Mutations in a minibinder against the ribosomal processing cysteine protease Prp

The target was the ribosomal processing cysteine protease Prp from unclassified Bacillota.

Target sequence: MILVDVTFNSDEEIKKIEISGHANMADEGKDLVCAGCSTCFIGALNAIQDIDNFKVKVDKGLGFVEAKKNISNHDKIVLEVLLVQLKSIEYSYSQYLKINYIKEGTK

Starting binder sequence: GNKKYIILFFGDVDPEALVEFYKDILKFTAKQTKEMGLDLNEVLEVIKKDPVYIKALKTDPKLKEKLKKAIEKFKKDFNKS

This is the structural model for those sequences.
Amino acid sequence: MILVDVTFNSDEEIKKIEISGHANMADEGKDLVCAGCSTCFIGALNAIQDIDNFKVKVDKGLGFVEAKKNISNHDKIVLEVLLVQLKSIEYSYSQYLKINYIKEGTK
Amino acid sequence: GNKKYIILFFGDVDPEALVEFYKDILKFTAKQTKEMGLDLNEVLEVIKKDPVYIKALKTDPKLKEKLKKAIEKFKKDFNKS
Repeated sequence: MILVDVTFNSDEEIKKIEISGHANMADEGKDLVCAGCSTCFIGALNAIQDIDNFKVKVDKGLGFVEAKKNISNHDKIVLEVLLVQLKSIEYSYSQYLKINYIKEGTK
Repeated sequence: GNKKYIILFFGDVDPEALVEFYKDILKFTAKQTKEMGLDLNEVLEVIKKDPVYIKALKTDPKLKEKLKKAIEKFKKDFNKS
């Protein structure tokens, strides 16, 4: 199963999107859900204008993008579009992908 | 065998199947981004950076045409109200 953890800051803005795991749709790595997630995640990285304002990891079975501090309105839209795209996959393939929403600032 | 790279790997996935999968993502995205009040041109700029779009534009005229039609449909779906 692919797990997507979306962390929101205290202003309800996206702080981090992390994607991990495996969809297990195919034995040979012909995993359309994994390929779709990869397309959307890499697309977001390509669209970010101020990449230095982010921590980014891109590895086998794990990728994340995390805002360090204030980010531009454009880059906020990039994260929002990525989340919507991942929701689209979850809607059609809920058996293979689950999104968890995490609020960073407790209290 | 190739190990799966869940996020960075297009693997042995049929490119045409991936394009069709991506068109479903576009349909949902148009509706949701409209409901969020996002600007159409900003959203399109982000979407056009997706690797499937870039690869199709460079390597296969048939996939390029499918994606062009999908983007036009995205604009129509976004503007529906």

All structures and binding effects described here were computed, not measured.

Round 1. The starting binder received Ile6→Trp and Val46→Phe. Ile6, in a loop, only grazed target Cys34, Ser38 and Gly61, while Val46, in helix 2, packed against target Ala47, Val78 and Val81. The pair was predicted to be severely damaging and was dropped. The variant could not be placed reliably on the target. Phenylalanine may have been too bulky for the valine's site, though the tryptophan could also have been responsible.

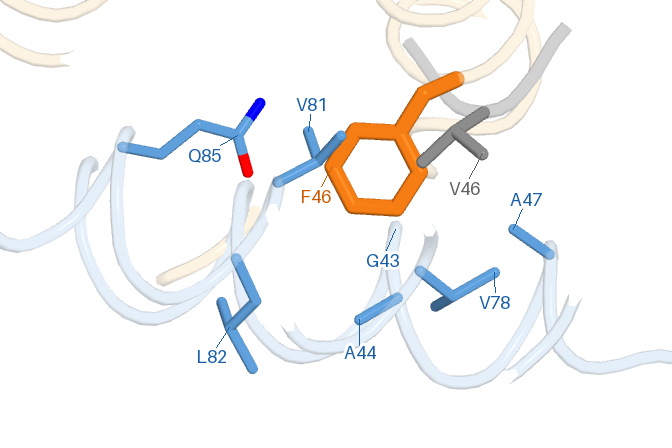
Val46→Phe near target Ala47, Val78 and Val81, with the variant laid onto the earlier pose (old side chain gray, new one orange, target residues blue). In every panel, a dashed line is a polar contact in that particular model; only those that persist from model to model count as bonds in the text.

Round 2. Thr33→Met changed a residue in binder helix 1 that lay in faint contact with target Val81. The calculation disfavored it, and the starting design was kept. Met33 packed on target Val81 and Val84, but binder Glu42 lost its hydrogen bond to target His74, which may have outweighed the added hydrophobic contact.

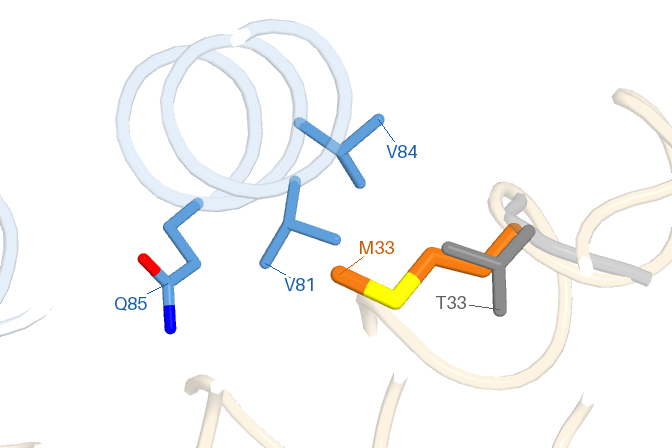
Thr33→Met beside target Val81, Val84 and Gln85.

Round 3. Lys49→Asn and Asp50→Asn were made together. Lys49, in helix 2, packed on target Asn46 and Ala47, with a backbone hydrogen bond to the former, and Asp50, in the following loop, rested on target Thr39. The pair was predicted to strengthen binding and became the best design so far. Asn49 kept the lysine's contacts, and Asn50 added a hydrogen bond to the backbone of target Thr39. An amide can donate a hydrogen bond where a carboxylate cannot, a plausible source of the gain, although neither mutation was tested alone.

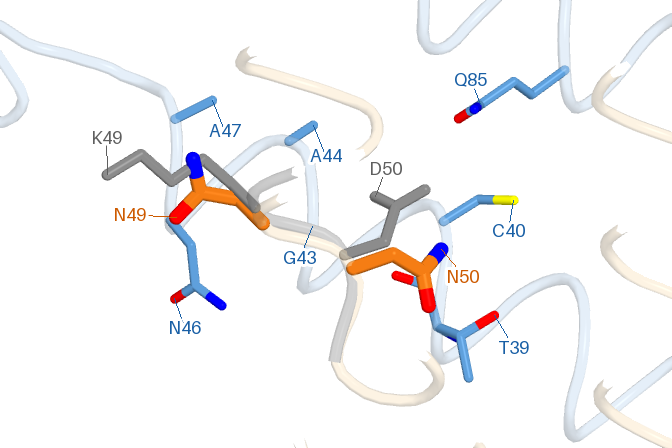
Lys49→Asn and Asp50→Asn near target Thr39, Asn46 and Ala47.

Round 4. Leu8→Ile altered a loop residue that brushed target Ser38, and Val46→Leu altered the contact with target Ala47, Val78 and Val81. A large predicted loss followed, and both were discarded. Ile8 packed on target Ser38, Phe41 and Val58, Leu46 kept the valine's partners, and binder Ile25 left target Ser88. These contacts hardly explained the loss, but together with round 1 it suggested little room for enlarging position 46.

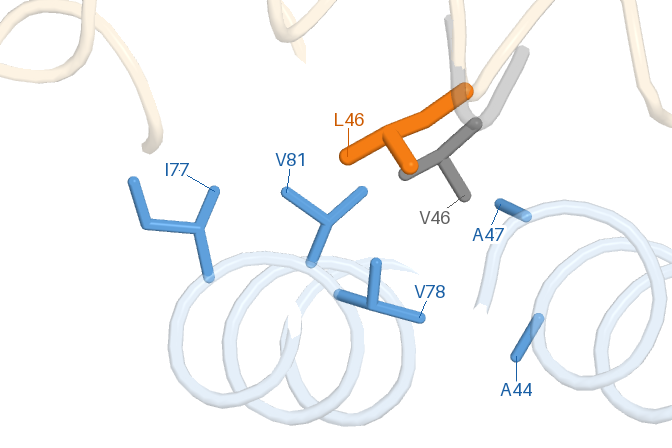
Val46→Leu among target Ala47, Val78 and Val81.

Round 5. Leu8→Phe was paired with Glu42→Phe. Leu8 lay lightly against target Ser38, while Glu42, in helix 2, hydrogen-bonded to target His74 and packed on it and Ile77. The calculation strongly disfavored the pair, which was set aside. Phe8 packed on target Ser38 and Phe42 on target His74, Ile77 and Val78, without the hydrogen bond. The binder shifted, and its helix 1 lost contacts with target Val84, Gln85 and Lys87. Accommodating either ring may have displaced it.

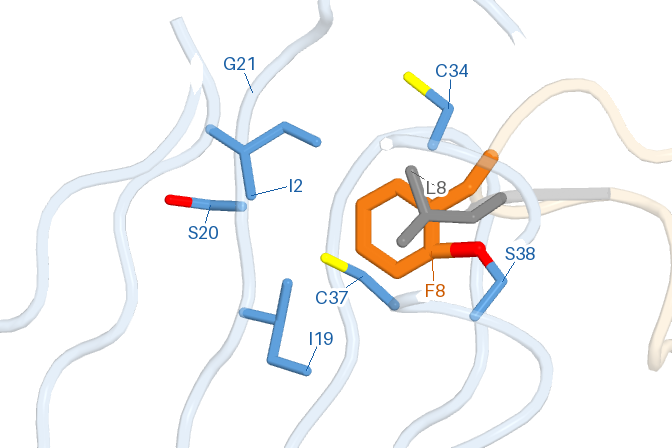
Leu8→Phe near target Cys34, Cys37 and Ser38.

Round 6. The mutations were Ile25→Lys and Glu42→Leu. Ile25, in helix 1, packed on target Gln85, Ser88 and Ile89, and Glu42 held target His74 and Ile77. They were predicted to weaken binding greatly and were not kept. The pose moved, with Lys25 leaving target Gln85 and hydrogen-bonding to target Ser92, while Leu42 kept only the glutamate's packing. A charge against target Ile89 may have been costly, but the leucine's share was unknown.

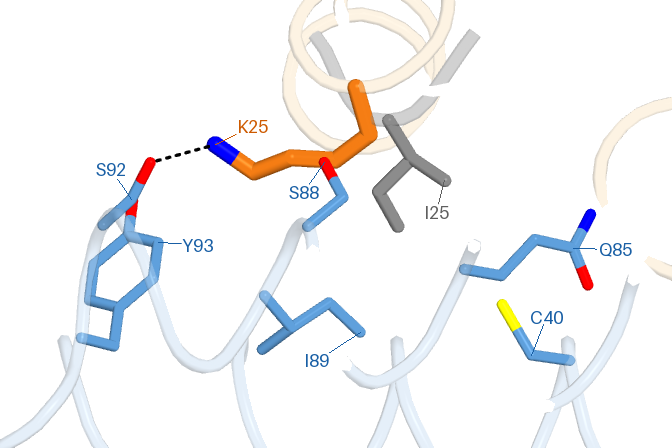
Ile25→Lys near target Gln85, Ser88, Ile89 and Ser92.

Round 7. Asp39→Pro changed a binder loop residue with no persistent target contact. It was predicted to be tolerated, without gain, and the round 3 design remained the best so far. Pro39 packed on target Ile77, and the hydrogen bond to target His74 passed from binder Glu42 to Glu45, probably an even exchange.

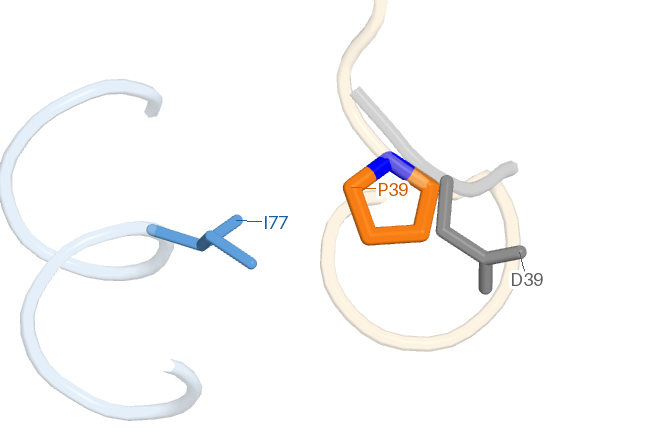
Asp39→Pro beside target Ile77.

Round 8. Ile7→Glu was combined with Phe21→Leu. Ile7, in a loop, had no stable partner, whereas Phe21, in helix 1, packed on target Leu32, Val33, Gly36, Ile89 and Tyr93. Predicted binding was essentially unchanged, and neither was adopted. Glu7 stayed off the target, and Leu21 reached only target Leu32 and Tyr93. A smaller hydrophobic side chain apparently sufficed there.

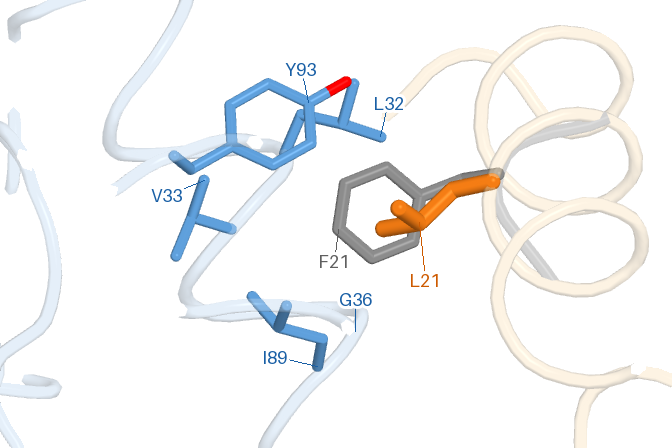
Phe21→Leu among target Leu32, Val33, Gly36, Ile89 and Tyr93.

Round 9. Binder helix 1 received Phe28→Trp and Met36→Phe. Phe28 packed on target Val84, Lys87 and Ser88, and Met36 on target Glu80 and Val84. The result was a large predicted loss, so both were dropped. Trp28 lay on target Ser88 and Tyr91, Phe36 lay on target Val84 and Lys87, and the binder's packing on target His74 and Ile77 thinned. The added bulk may have spoiled the fit along this target helix.

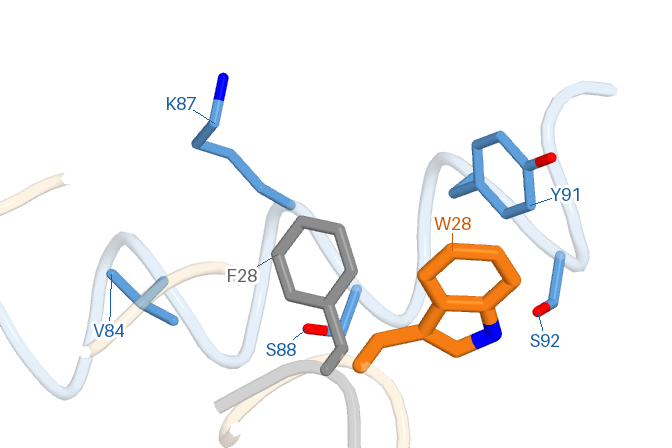
Phe28→Trp near target Val84, Lys87, Ser88 and Tyr91.

Round 10. Val13→Asn and Ala17→Lys replaced a loop residue packed on target Asp31 and Ala35 and a helix 1 residue packed on target Leu32. The calculation was indifferent to the pair, which was not carried forward. Asn13 had no lasting contact, Lys17 only skimmed target Leu32, and binder Phe28 picked up target Tyr91. The original small side chains probably contributed little.

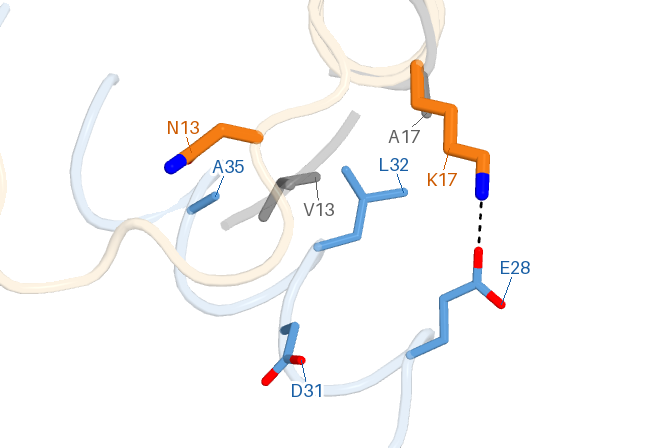
Val13→Asn and Ala17→Lys near target Asp31, Leu32 and Ala35.

Round 11. Lys4→Glu reversed a loop charge with no steady partner, and Thr29→Ser trimmed a helix 1 residue packed on target Val84. Both were predicted to be tolerated together, leaving the best design so far unchanged. Glu4 remained free, Ser29 just reached target Val84 and Ser88, and binder Phe28 left target Val84 and Lys87. The threonine's methyl group seemed dispensable.

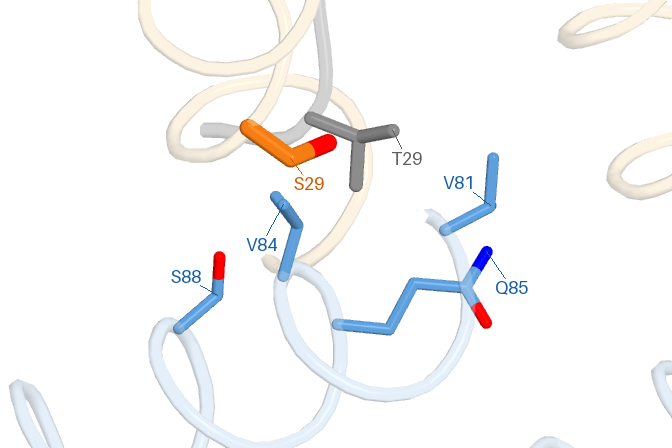
Thr29→Ser near target Val84 and Ser88.

Round 12. Val13→Met came with Glu42→Ile. Val13 packed on target Asp31 and Ala35, and Glu42 contacted target His74 and Ile77, hydrogen-bonding to the histidine. The pair was predicted to be advantageous and gave the new best design so far. Met13 packed on target Asp31 and Leu32. Ile42 kept the glutamate's packing, while binder Glu45 took over the hydrogen bond. That handover, not seen with Phe42 or Leu42, may have let a hydrophobic residue suit this position, though each variant had a different accompanying mutation and the methionine could also have helped.

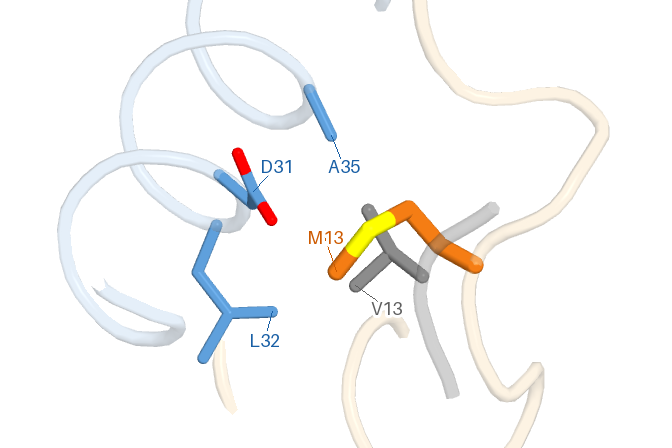
Val13→Met beside target Asp31, Leu32 and Ala35.

Round 13. Thr33→Met was tried on the round 12 design, where Thr33 packed on target Val84. It brought a predicted gain and was carried forward. Met33 packed on target Val81 and Val84, as in round 2, although binder Phe28 lost target Val84, Lys87 and Ser88. This time the hydrogen bond to target His74, now from binder Glu45, survived, perhaps allowing the extra hydrophobic contact to pay off. The same mutation thus had opposite predicted effects in different backgrounds.

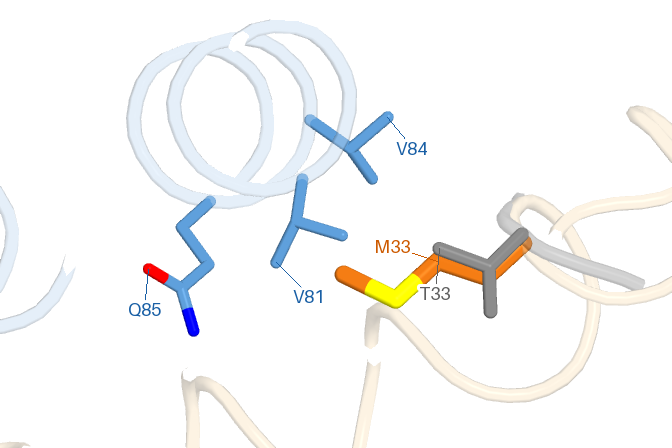
Thr33→Met in the round 12 design, beside target Val81, Val84 and Gln85.

Round 14. Phe21→Leu was made alone, removing the ring that lay against target Leu32, Val33, Gly36, Ile89 and Tyr93. The predicted effect was neutral, and the phenylalanine stayed. Leu21 again held only target Leu32 and Tyr93, suggesting that the ring's wider reach added little.

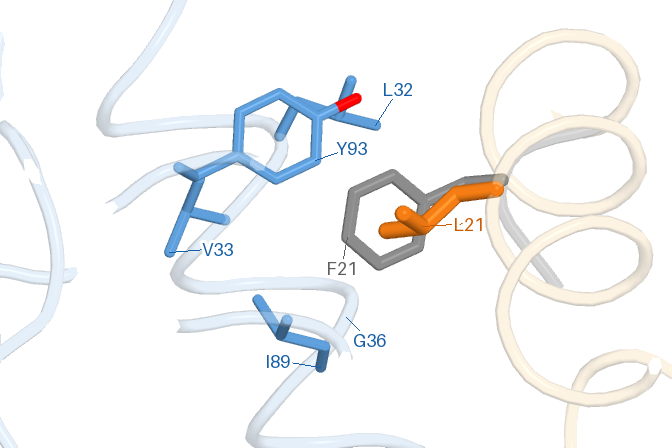
Phe21→Leu in the round 13 design, near target Leu32 and Tyr93.

Round 15. Met36→Lys put a charge on the helix 1 residue that packed on target Glu80 and Val84. It was predicted neither to strengthen nor to weaken binding and was not retained. Lys36 formed a salt bridge with target Glu80 and still packed on Val84. The cost of drawing charged groups away from water may have offset their attraction.

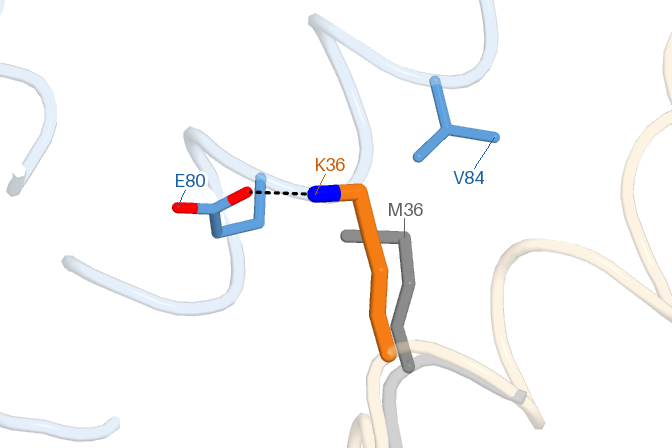
Met36→Lys beside target Glu80 and Val84.

Round 16. Gln32→Glu changed another helix 1 residue resting on target Val84. The calculation showed no real preference, so the glutamine was kept. Glu32 preserved the packing and added a salt bridge with target Lys87, which was probably too exposed to water to matter.

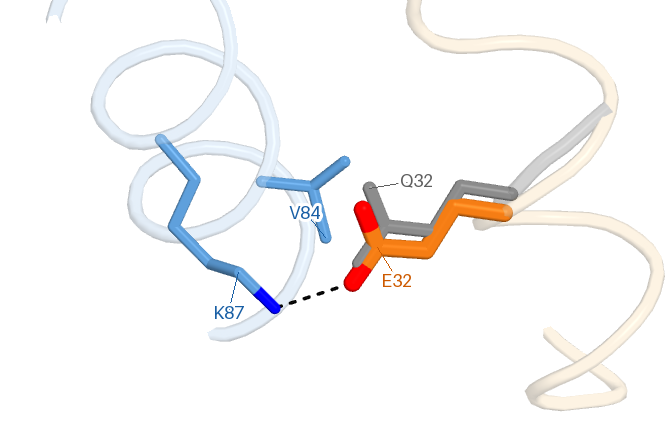
Gln32→Glu beside target Val84 and Lys87.

Round 17. Ile7→Tyr was joined by Tyr22→Asp. Ile7 now packed on target Val58, and Tyr22, in helix 1, lightly touched target Gln85. The pair was predicted to weaken binding and was dropped. Tyr7 only grazed target Val58, Asp59 and Lys60, and Asp22 had no steady partner. Binder Asn50 lost its hydrogen bond to target Thr39, and binder Leu18 and Met36 lost some packing. These indirect losses may have accounted for the result.

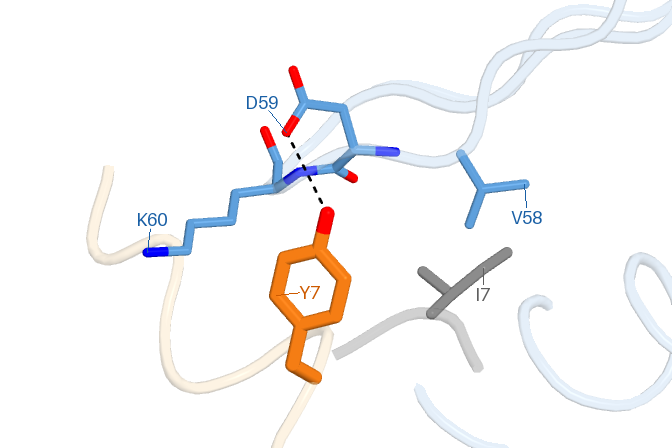
Ile7→Tyr near target Val58, Asp59 and Lys60, with the old binder laid onto the new pose.

Round 18. Phe21→Leu, at the patch spanning target Leu32, Val33, Gly36, Ile89 and Tyr93, was combined with Lys68→Asp, in helix 4 and without stable target contact. The pair was predicted to be tolerated and was not adopted. Leu21 behaved as before, and Asp68 stayed clear of the target, probably explaining why its charge made no difference.

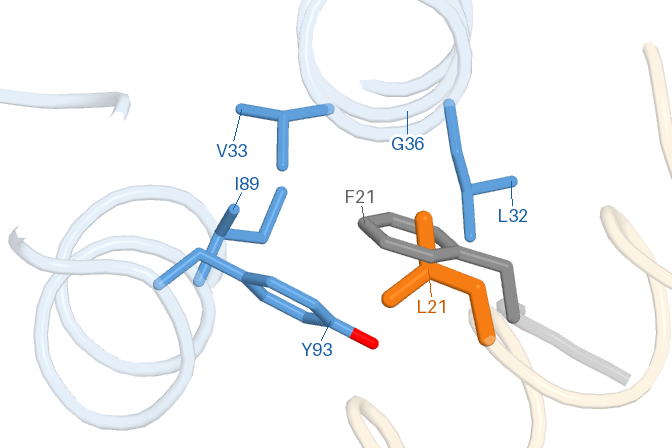
Phe21→Leu, from the variant also carrying Lys68→Asp, near target Leu32 and Tyr93.

Round 19. Ile6→Val shortened a loop residue that brushed target Ile42, and Pro51→Ala replaced a helix 3 residue packed on target Thr39 and Ile42. Predicted binding held about level, and neither was kept. Val6 and Ala51 made no steady contact, and binder Asn49 lost its backbone hydrogen bond to target Asn46. A new hydrogen bond from binder Asn50 to target Gln85 may have compensated.

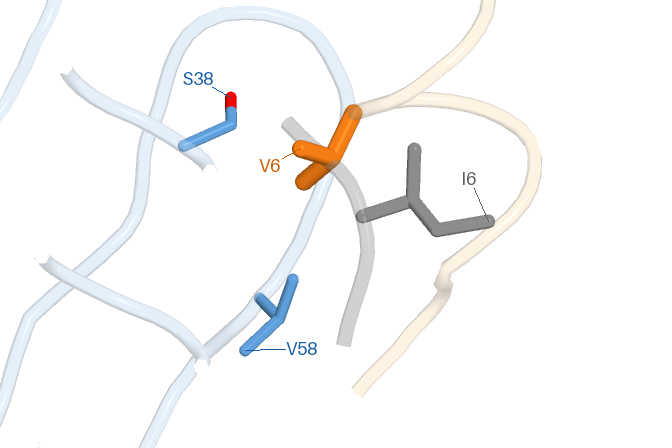
Ile6→Val near target Ser38 and Val58, with the old binder laid onto the new pose.

The best design overall came from round 13 and carried Val13→Met, Thr33→Met, Glu42→Ile, Lys49→Asn and Asp50→Asn. It represented a large predicted gain over the start, with a confidently modelled interface.

Final binder sequence: GNKKYIILFFGDMDPEALVEFYKDILKFTAKQMKEMGLDLNIVLEVIKNNPVYIKALKTDPKLKEKLKKAIEKFKKDFNKS

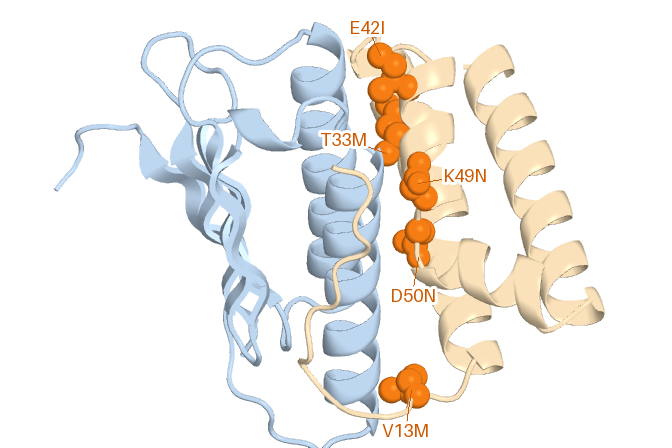
The final complex, with the target pale blue, the binder pale orange and the side chains that differ from the start as orange spheres.

The predictions favored aliphatic packing along the target helix bearing Ile77, Val78, Val81, Val84 and Ile89. On the binder, that meant isoleucine at 25, valine at 43 and 46, and isoleucine at 42, with methionine at 33 favored only in the later background. They also favored keeping a hydrogen bond to target His74, finally supplied by binder Glu45, and neutral amides at binder 49 and 50 against target Asn46 and Thr39. At the patch around target Leu32, the preferred design had methionine at binder 13, while phenylalanine or leucine served equally at 21. Salt bridges to target Glu80 or Lys87 brought no predicted benefit.

The calculation argued against larger residues at binder 46, added aromatic bulk at 6, 8, 28, 36 or 42, and lysine at 25. It also disfavored variants with isoleucine at 8, leucine at 42, or tyrosine at 7 with aspartate at 22. All of these came from paired mutations, so the individual residues remained suspects only.